# Mutating a minibinder against a response regulator receiver domain

The target was a response regulator receiver domain-containing protein from Rhodobacterales.

Target sequence: MKALIVEDDPHLSFTWKETLEDTGFECFCVSSTKEATACALRARYDLYVLDLFVEDGNTVSLSDWIAIRHPGASILMVTGSGMFAQGDHTQVASGVSWLLRKPINVSDLAAVAEYLAGRSGREVSQHPA

Starting binder sequence: MTRDEAEVAMLKLFIKARNGELGEEDFRRFYSALEFVPPDSRERYKRVLAFLYNRAQEAKRNQ

Predicted complex (target, then binder):
């Protein structure tokens, strides 16, 4: 399982990377939406962990785009208190699978990541035409 | 135009749409790029752009 972490705070990025690697992900870290876009063009990730705000803007449009380019991937968005606009997550266009609020408990991060990885496998089950 | 160039253009248009900055030229860029994305993604790109545009317009009217 591969994860892309989009976070410009190197302390958070390192903590999240260690947490997810301990749960079995191969993790890659970038600090901007531009870098994240380049990574998503070159490879597929099973999990995207997106801080809402990074050095070159917010990641909301990136999340919508990832959901189209990689429809099987799970998107976990992380937000600071008071930064999430009401209704943006509940709109159908958002591809976000789960929202966590800072400060992040690393146990919650690990649990959500494992849940999303297991849910993704269940959602690939066969459907009659 | 390559698939990757078209999909990057779509991301830039999504950003403009969320900011309420889409103009007529942006819609022309969108439909031009749409020919170069995978066919099975085209309806999703259209639906997301329309949703973002309409959401931004509603926010302006409610202010």
């Amino acid at each position: 399982m591969k994860a892309l972490i989009v976070e410009d705070d190197p302390h958070l990025s390192f903590t999240w990377k260690e947490t997810l690697e301990d749960t079995g992900f191969e993790c890659f870290c970038v600090s901007s939406t531009k870098e994240a876009t380049a990574c998503a063009l070159r490879a597929r990730y099973d999990l995207y962990v997106l801080d809402l705000f990074v050095e070159d803007g917010n990641t909301v449009s990136l999340s919508d785009w990832i959901a189209i380019r990689h429809p099987g991937a799970s998107i976990l968005m992380v937000t600071g208190s008071g930064m999430f606009a009401q209704g943006d997550h509940t709109q159908v266009a958002s591809g976000v699978s789960w929202l966590l609020r800072k400060p992040i408990n690393v146990s919650d991060l690990a649990a959500v990541a494992e849940y999303l990885a297991g849910r993704s496998g269940r959602e690939v089950s066969q459907h009659p035409a | 135009m390559t698939r990757d160039e078209a999909e990057v253009a779509m991301l830039k248009l999504f950003i403009k749409a969320r900011n309420g900055e889409l103009g007529e030229e942006d819609f022309r860029r969108f439909y031009s790029a749409l020919e170069f994305v995978p066919p099975d993604s085209r309806e999703r790109y259209k639906r997301v752009l329309a949703f973002l545009y309409n959401r931004a317009q509603e926010a302006k009217r409610n202010q």

All structures and effects on binding described here were computed, and only experiments could confirm them.

## Helix 2 and the contacts around target Asp64

The first candidate, E35Q, was predicted to be neutral. Neither glutamate nor glutamine made lasting contact with the target from this spot on binder helix 2. The starting design remained the parent, the best design so far and the basis for the next candidate.

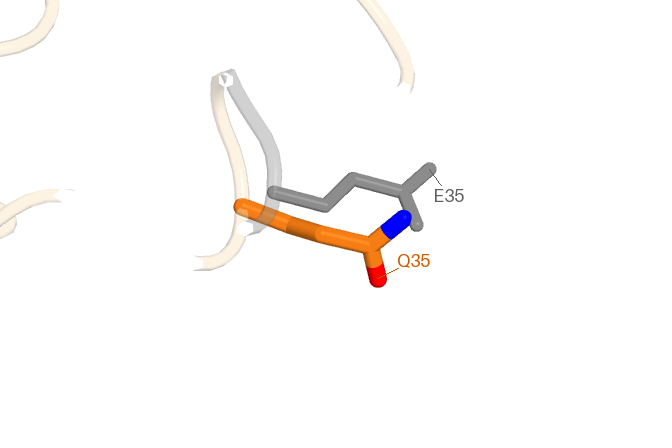
E35Q, with the old side chain in gray and the new in orange; target residues, blue in other close-ups, are too distant to appear. These views use one predicted model apiece and draw its polar contacts as dashes; the text counts only contacts that most of the models share.

K46R and F51R together came out far ahead in the prediction. On binder helix 3, position 46 had no steady target contact with either side chain. Phe51 had rested against target Gln91, whereas Arg51 formed a salt bridge with target Asp64. That charge pairing is the likelier source of the gain, though neither mutation was tried alone. Both were carried forward.

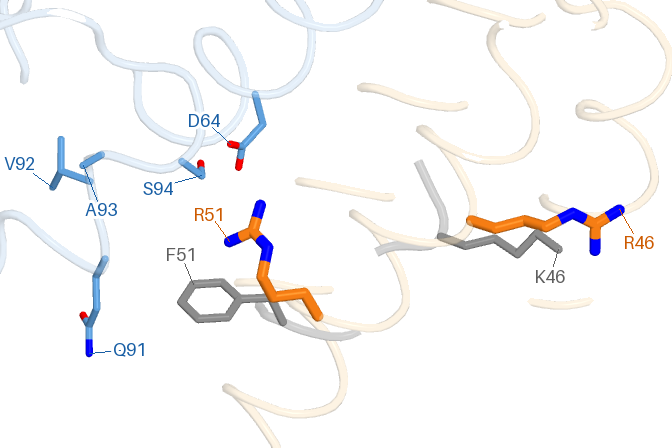
F51R and K46R, with target Asp64, Gln91, Val92, Ala93 and Ser94.

Pairing D4Y with F14N was predicted to be strongly deleterious, and no reliable bound structure emerged. In the parent's helix 1, Asp4 lay against target Leu41 and formed a salt bridge with Arg69, while Phe14 covered target Asp64, Trp65 and Ile68. Losing the negative charge, the aromatic ring or both could account for the result.

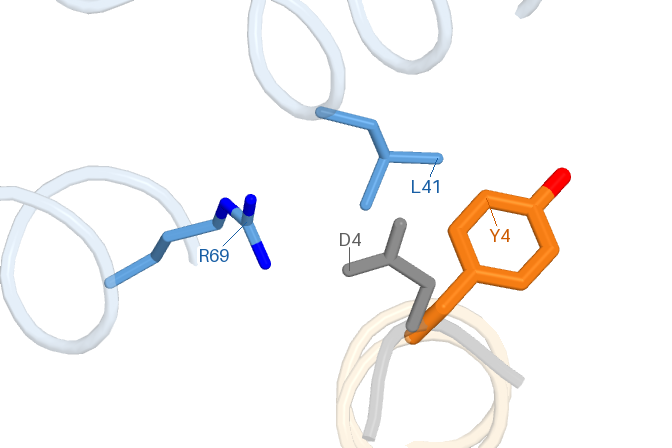
D4Y superimposed on the parent's pose, beside target Leu41 and Arg69.

D40E was predicted to be beneficial and became part of the parent. Neither acidic side chain engaged the target consistently, so the contacts did not explain the gain.

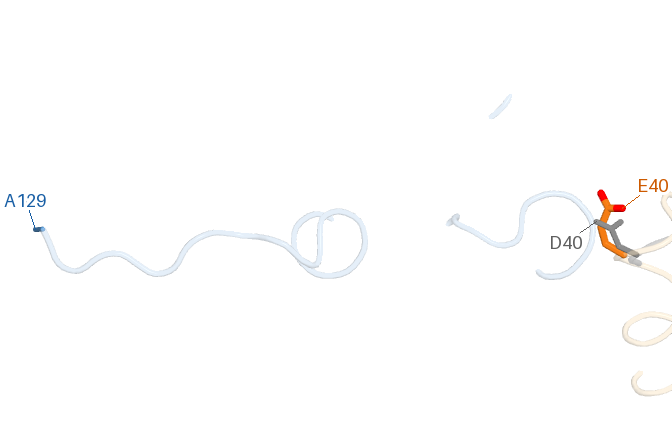
D40E, shown with target Ala129.

## The surface near target Val60 and Ile68

R18K came out far behind in the prediction. In this parent, binder Arg18 hydrogen-bonded to target Asn58 and Gln91 and leaned on Val60. Lys18 kept only the Val60 contact. Positive charge alone was apparently not enough, perhaps because lysine lacks arginine's flat, nitrogen-rich end group.

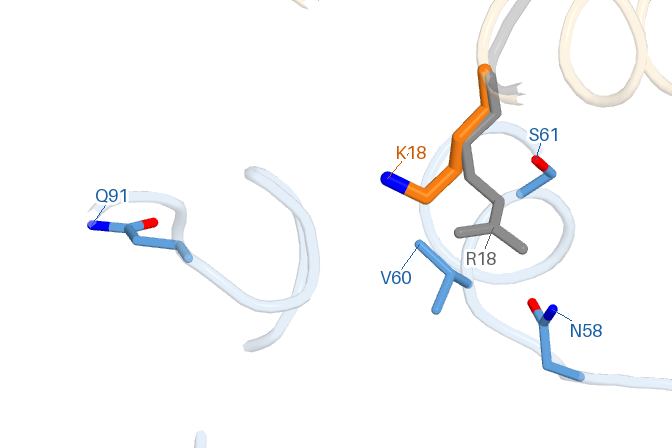
R18K among target Asn58, Val60, Ser61 and Gln91.

The prediction for Y45W was strongly deleterious. Binder Tyr45 had sat against target Ile68, but with tryptophan the binder could not be placed with confidence. The larger ring may not have fitted the available space.

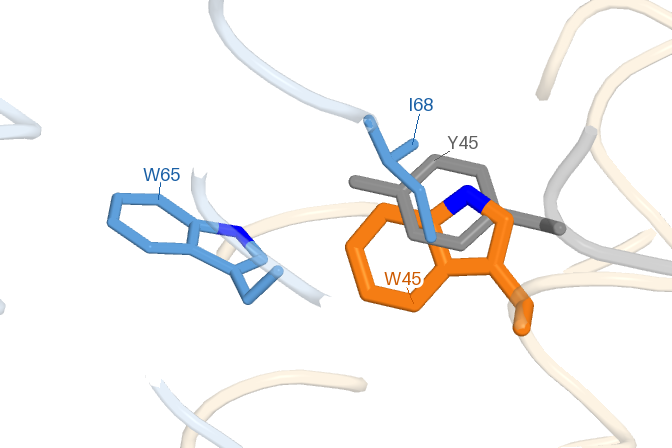
Y45W next to target Trp65 and Ile68.

A candidate combining A33V and S41K fell far behind the parent in the prediction. Binder Ala33 had made no regular target contact, and Ser41 had only grazed target Ile68. The mutant's binding mode was too uncertain to show which change was responsible.

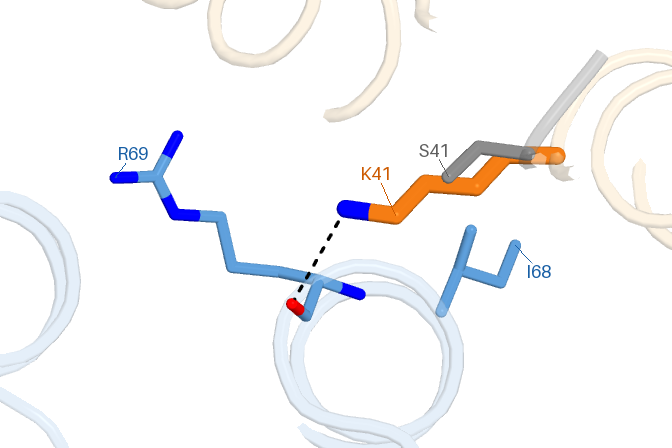
S41K from the A33V and S41K candidate, with target Ile68 and Arg69.

S32E with S41K was predicted to be deleterious. Binder position 32 stayed out of the interface, while Lys41 settled against target Ile68 and hydrogen-bonded to the backbone of Arg69. Binder Arg3 also ceased to sit near the like charge of target Arg69. These changes looked favorable and left the loss unexplained.

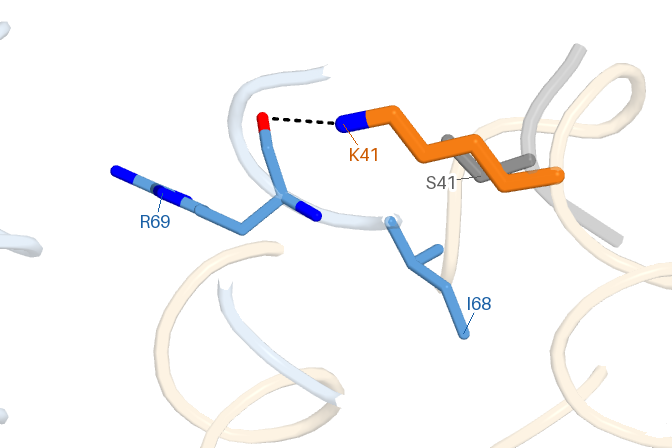
S41K from the S32E and S41K candidate, with target Ile68 and Arg69.

## Around target Trp65 and Arg69

Together, E7D and L11V were predicted to be highly deleterious, leaving no dependable model of the complex. Binder Glu7 had packed against target Trp65, shared a backbone hydrogen bond with it and formed a salt bridge with Arg69. Binder Leu11 had nestled among target Thr37, Ser61, Leu62 and Trp65. Both mutations preserved chemical character but shortened the side chain, suggesting that reach mattered at one or both positions.

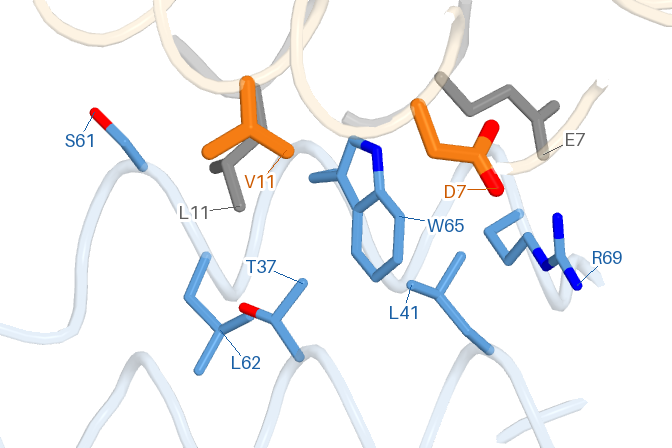
L11V and E7D overlaid on the parent's pose, with target Thr37, Leu41, Ser61, Leu62, Trp65 and Arg69.

S41K alone came out behind in the prediction. Once more, serine's light touch on target Ile68 gave way to fuller packing and a hydrogen bond to the Arg69 backbone, so added contacts did not guarantee improvement. The lysine could account for the earlier loss alongside S32E, while the larger loss alongside A33V suggested that the valine had added a cost.

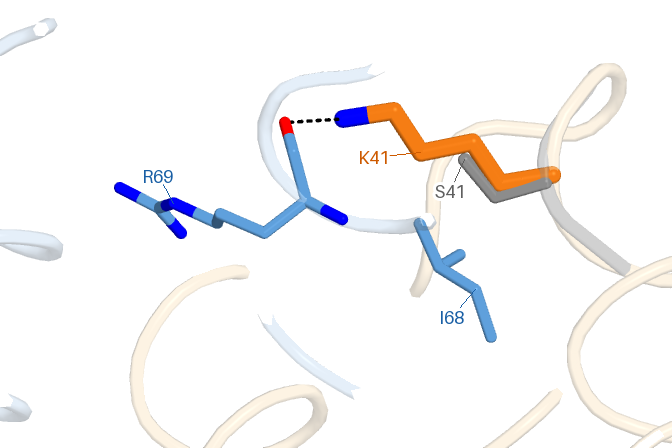
S41K as a single mutation, beside target Ile68 and Arg69.

## Helix 3 beside target Asp64 and Gln91

L52A came out ahead in the prediction and was adopted into the parent. Binder Leu52 had only brushed target Asp64, and Ala52 made no persistent contact. Trimming a hydrophobic group beside a carboxylate may have left more room for water or polar neighbors.

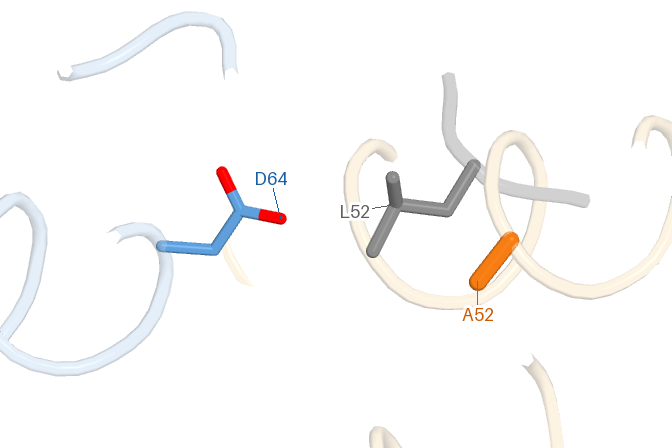
L52A near target Asp64.

R55H was neutral in the prediction, so the parent kept Arg55. The arginine had packed against target Gln91 and hydrogen-bonded to its backbone, whereas histidine scarcely reached it. Those interactions seemed to contribute little.

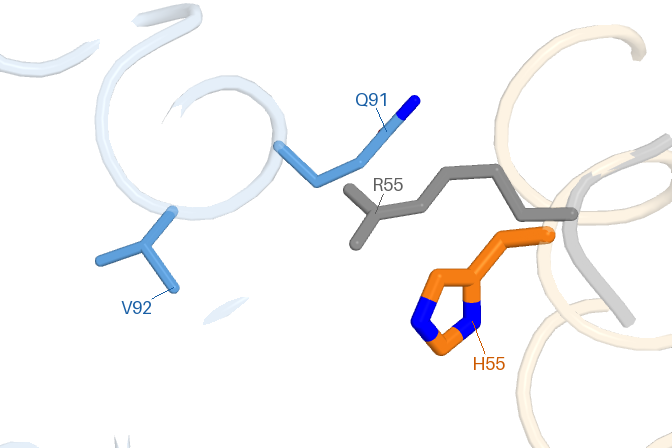
R55H with target Gln91 and Val92.

## The packing face of helices 1 and 3

L11A was predicted to be strongly deleterious, with no clear placement of the binder. Alanine's methyl group probably could not fill the space that leucine occupied among target Thr37, Ser61, Leu62 and Trp65. This isolated a cost of shrinking binder Leu11, consistent with the candidate that included L11V.

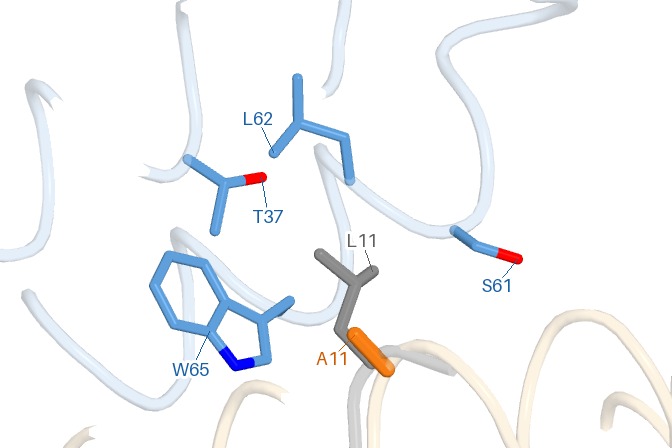
L11A mapped onto the parent's pose, among target Thr37, Ser61, Leu62 and Trp65.

With D4L and V48K, the design came out far behind in the prediction, and its docking became uncertain. Leucine could not reproduce binder Asp4's salt bridge to target Arg69. Binder Val48 had fitted against target Asp64 and Ile68, where a long, charged lysine may have packed poorly despite the nearby acid. Either mutation could have been responsible.

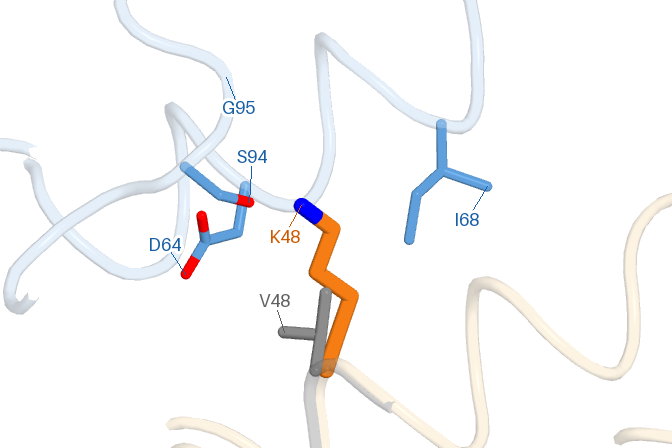
V48K placed on the parent's pose, with target Asp64, Ile68, Ser94 and Gly95.

L22M plus S41L was predicted to be deleterious. Binder position 22, in a loop, had no stable target contact before or after, while Leu41 pressed more fully on target Ile68 than serine had. Together with the lysine results, this hinted that position 41 suited a small residue, although L22M could have contributed.

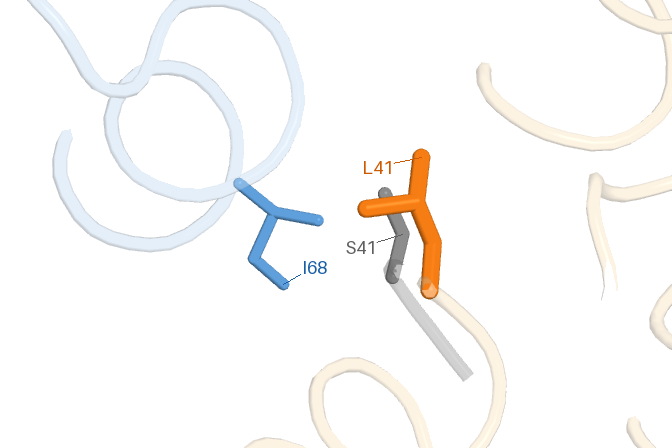
S41L beside target Ile68.

R18H was predicted to be neutral and was not kept. In this parent, binder Arg18 lay against target Val60 and Ser61 and hydrogen-bonded to the backbone of Val92. His18 retained only Val60, just as Lys18 had, so contacts did not explain their different outcomes. A flat side-chain group may have helped, but the two were also tried in different parents.

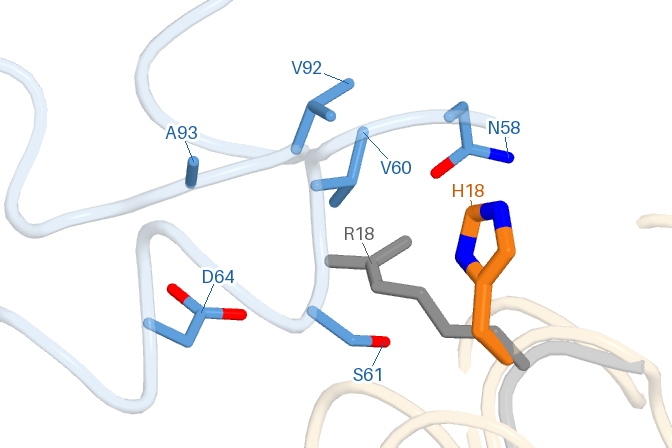
R18H with target Asn58, Val60, Ser61, Asp64, Val92 and Ala93.

## The interface as a whole

The best design carried D40E, K46R, F51R and L52A, and came out far ahead of the starting binder in the prediction, with a confidently modelled interface.

Final binder sequence: MTRDEAEVAMLKLFIKARNGELGEEDFRRFYSALEFVPPESRERYRRVLARAYNRAQEAKRNQ

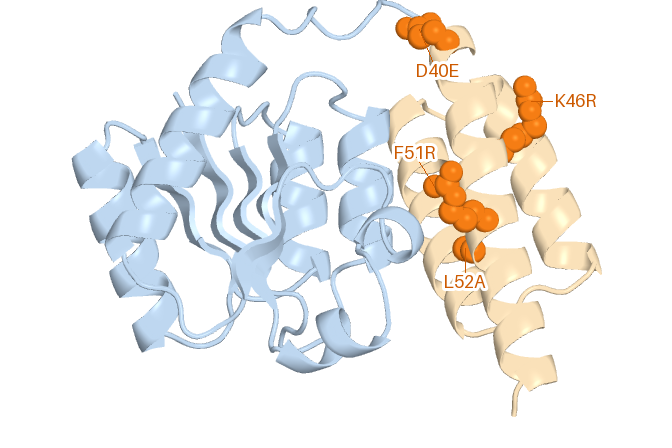
The final complex, with the target in pale blue, the binder in pale orange and the mutated side chains as orange spheres.

The predictions favored keeping the binder's packing around target Trp65 and Ile68. The clearest preferences were leucine over alanine at position 11 and tyrosine over tryptophan at 45. Aromatic Phe14, compact Val48 and the acidic Asp4 and Glu7 facing target Arg69 also appeared worth keeping, though each was changed only in a double mutant.

Near target Asp64, the predictions favored a small residue at binder position 52 and, together with K46R, arginine at 51. In the final model Arg51 hydrogen-bonded to target Ser94 instead of pairing with Asp64, so its value may not have rested on one salt bridge. Binder positions 18 and 55 accepted arginine or histidine. The predictions disfavored lysine at 18 and, at 41, lysine and possibly other large side chains, even when they added contacts.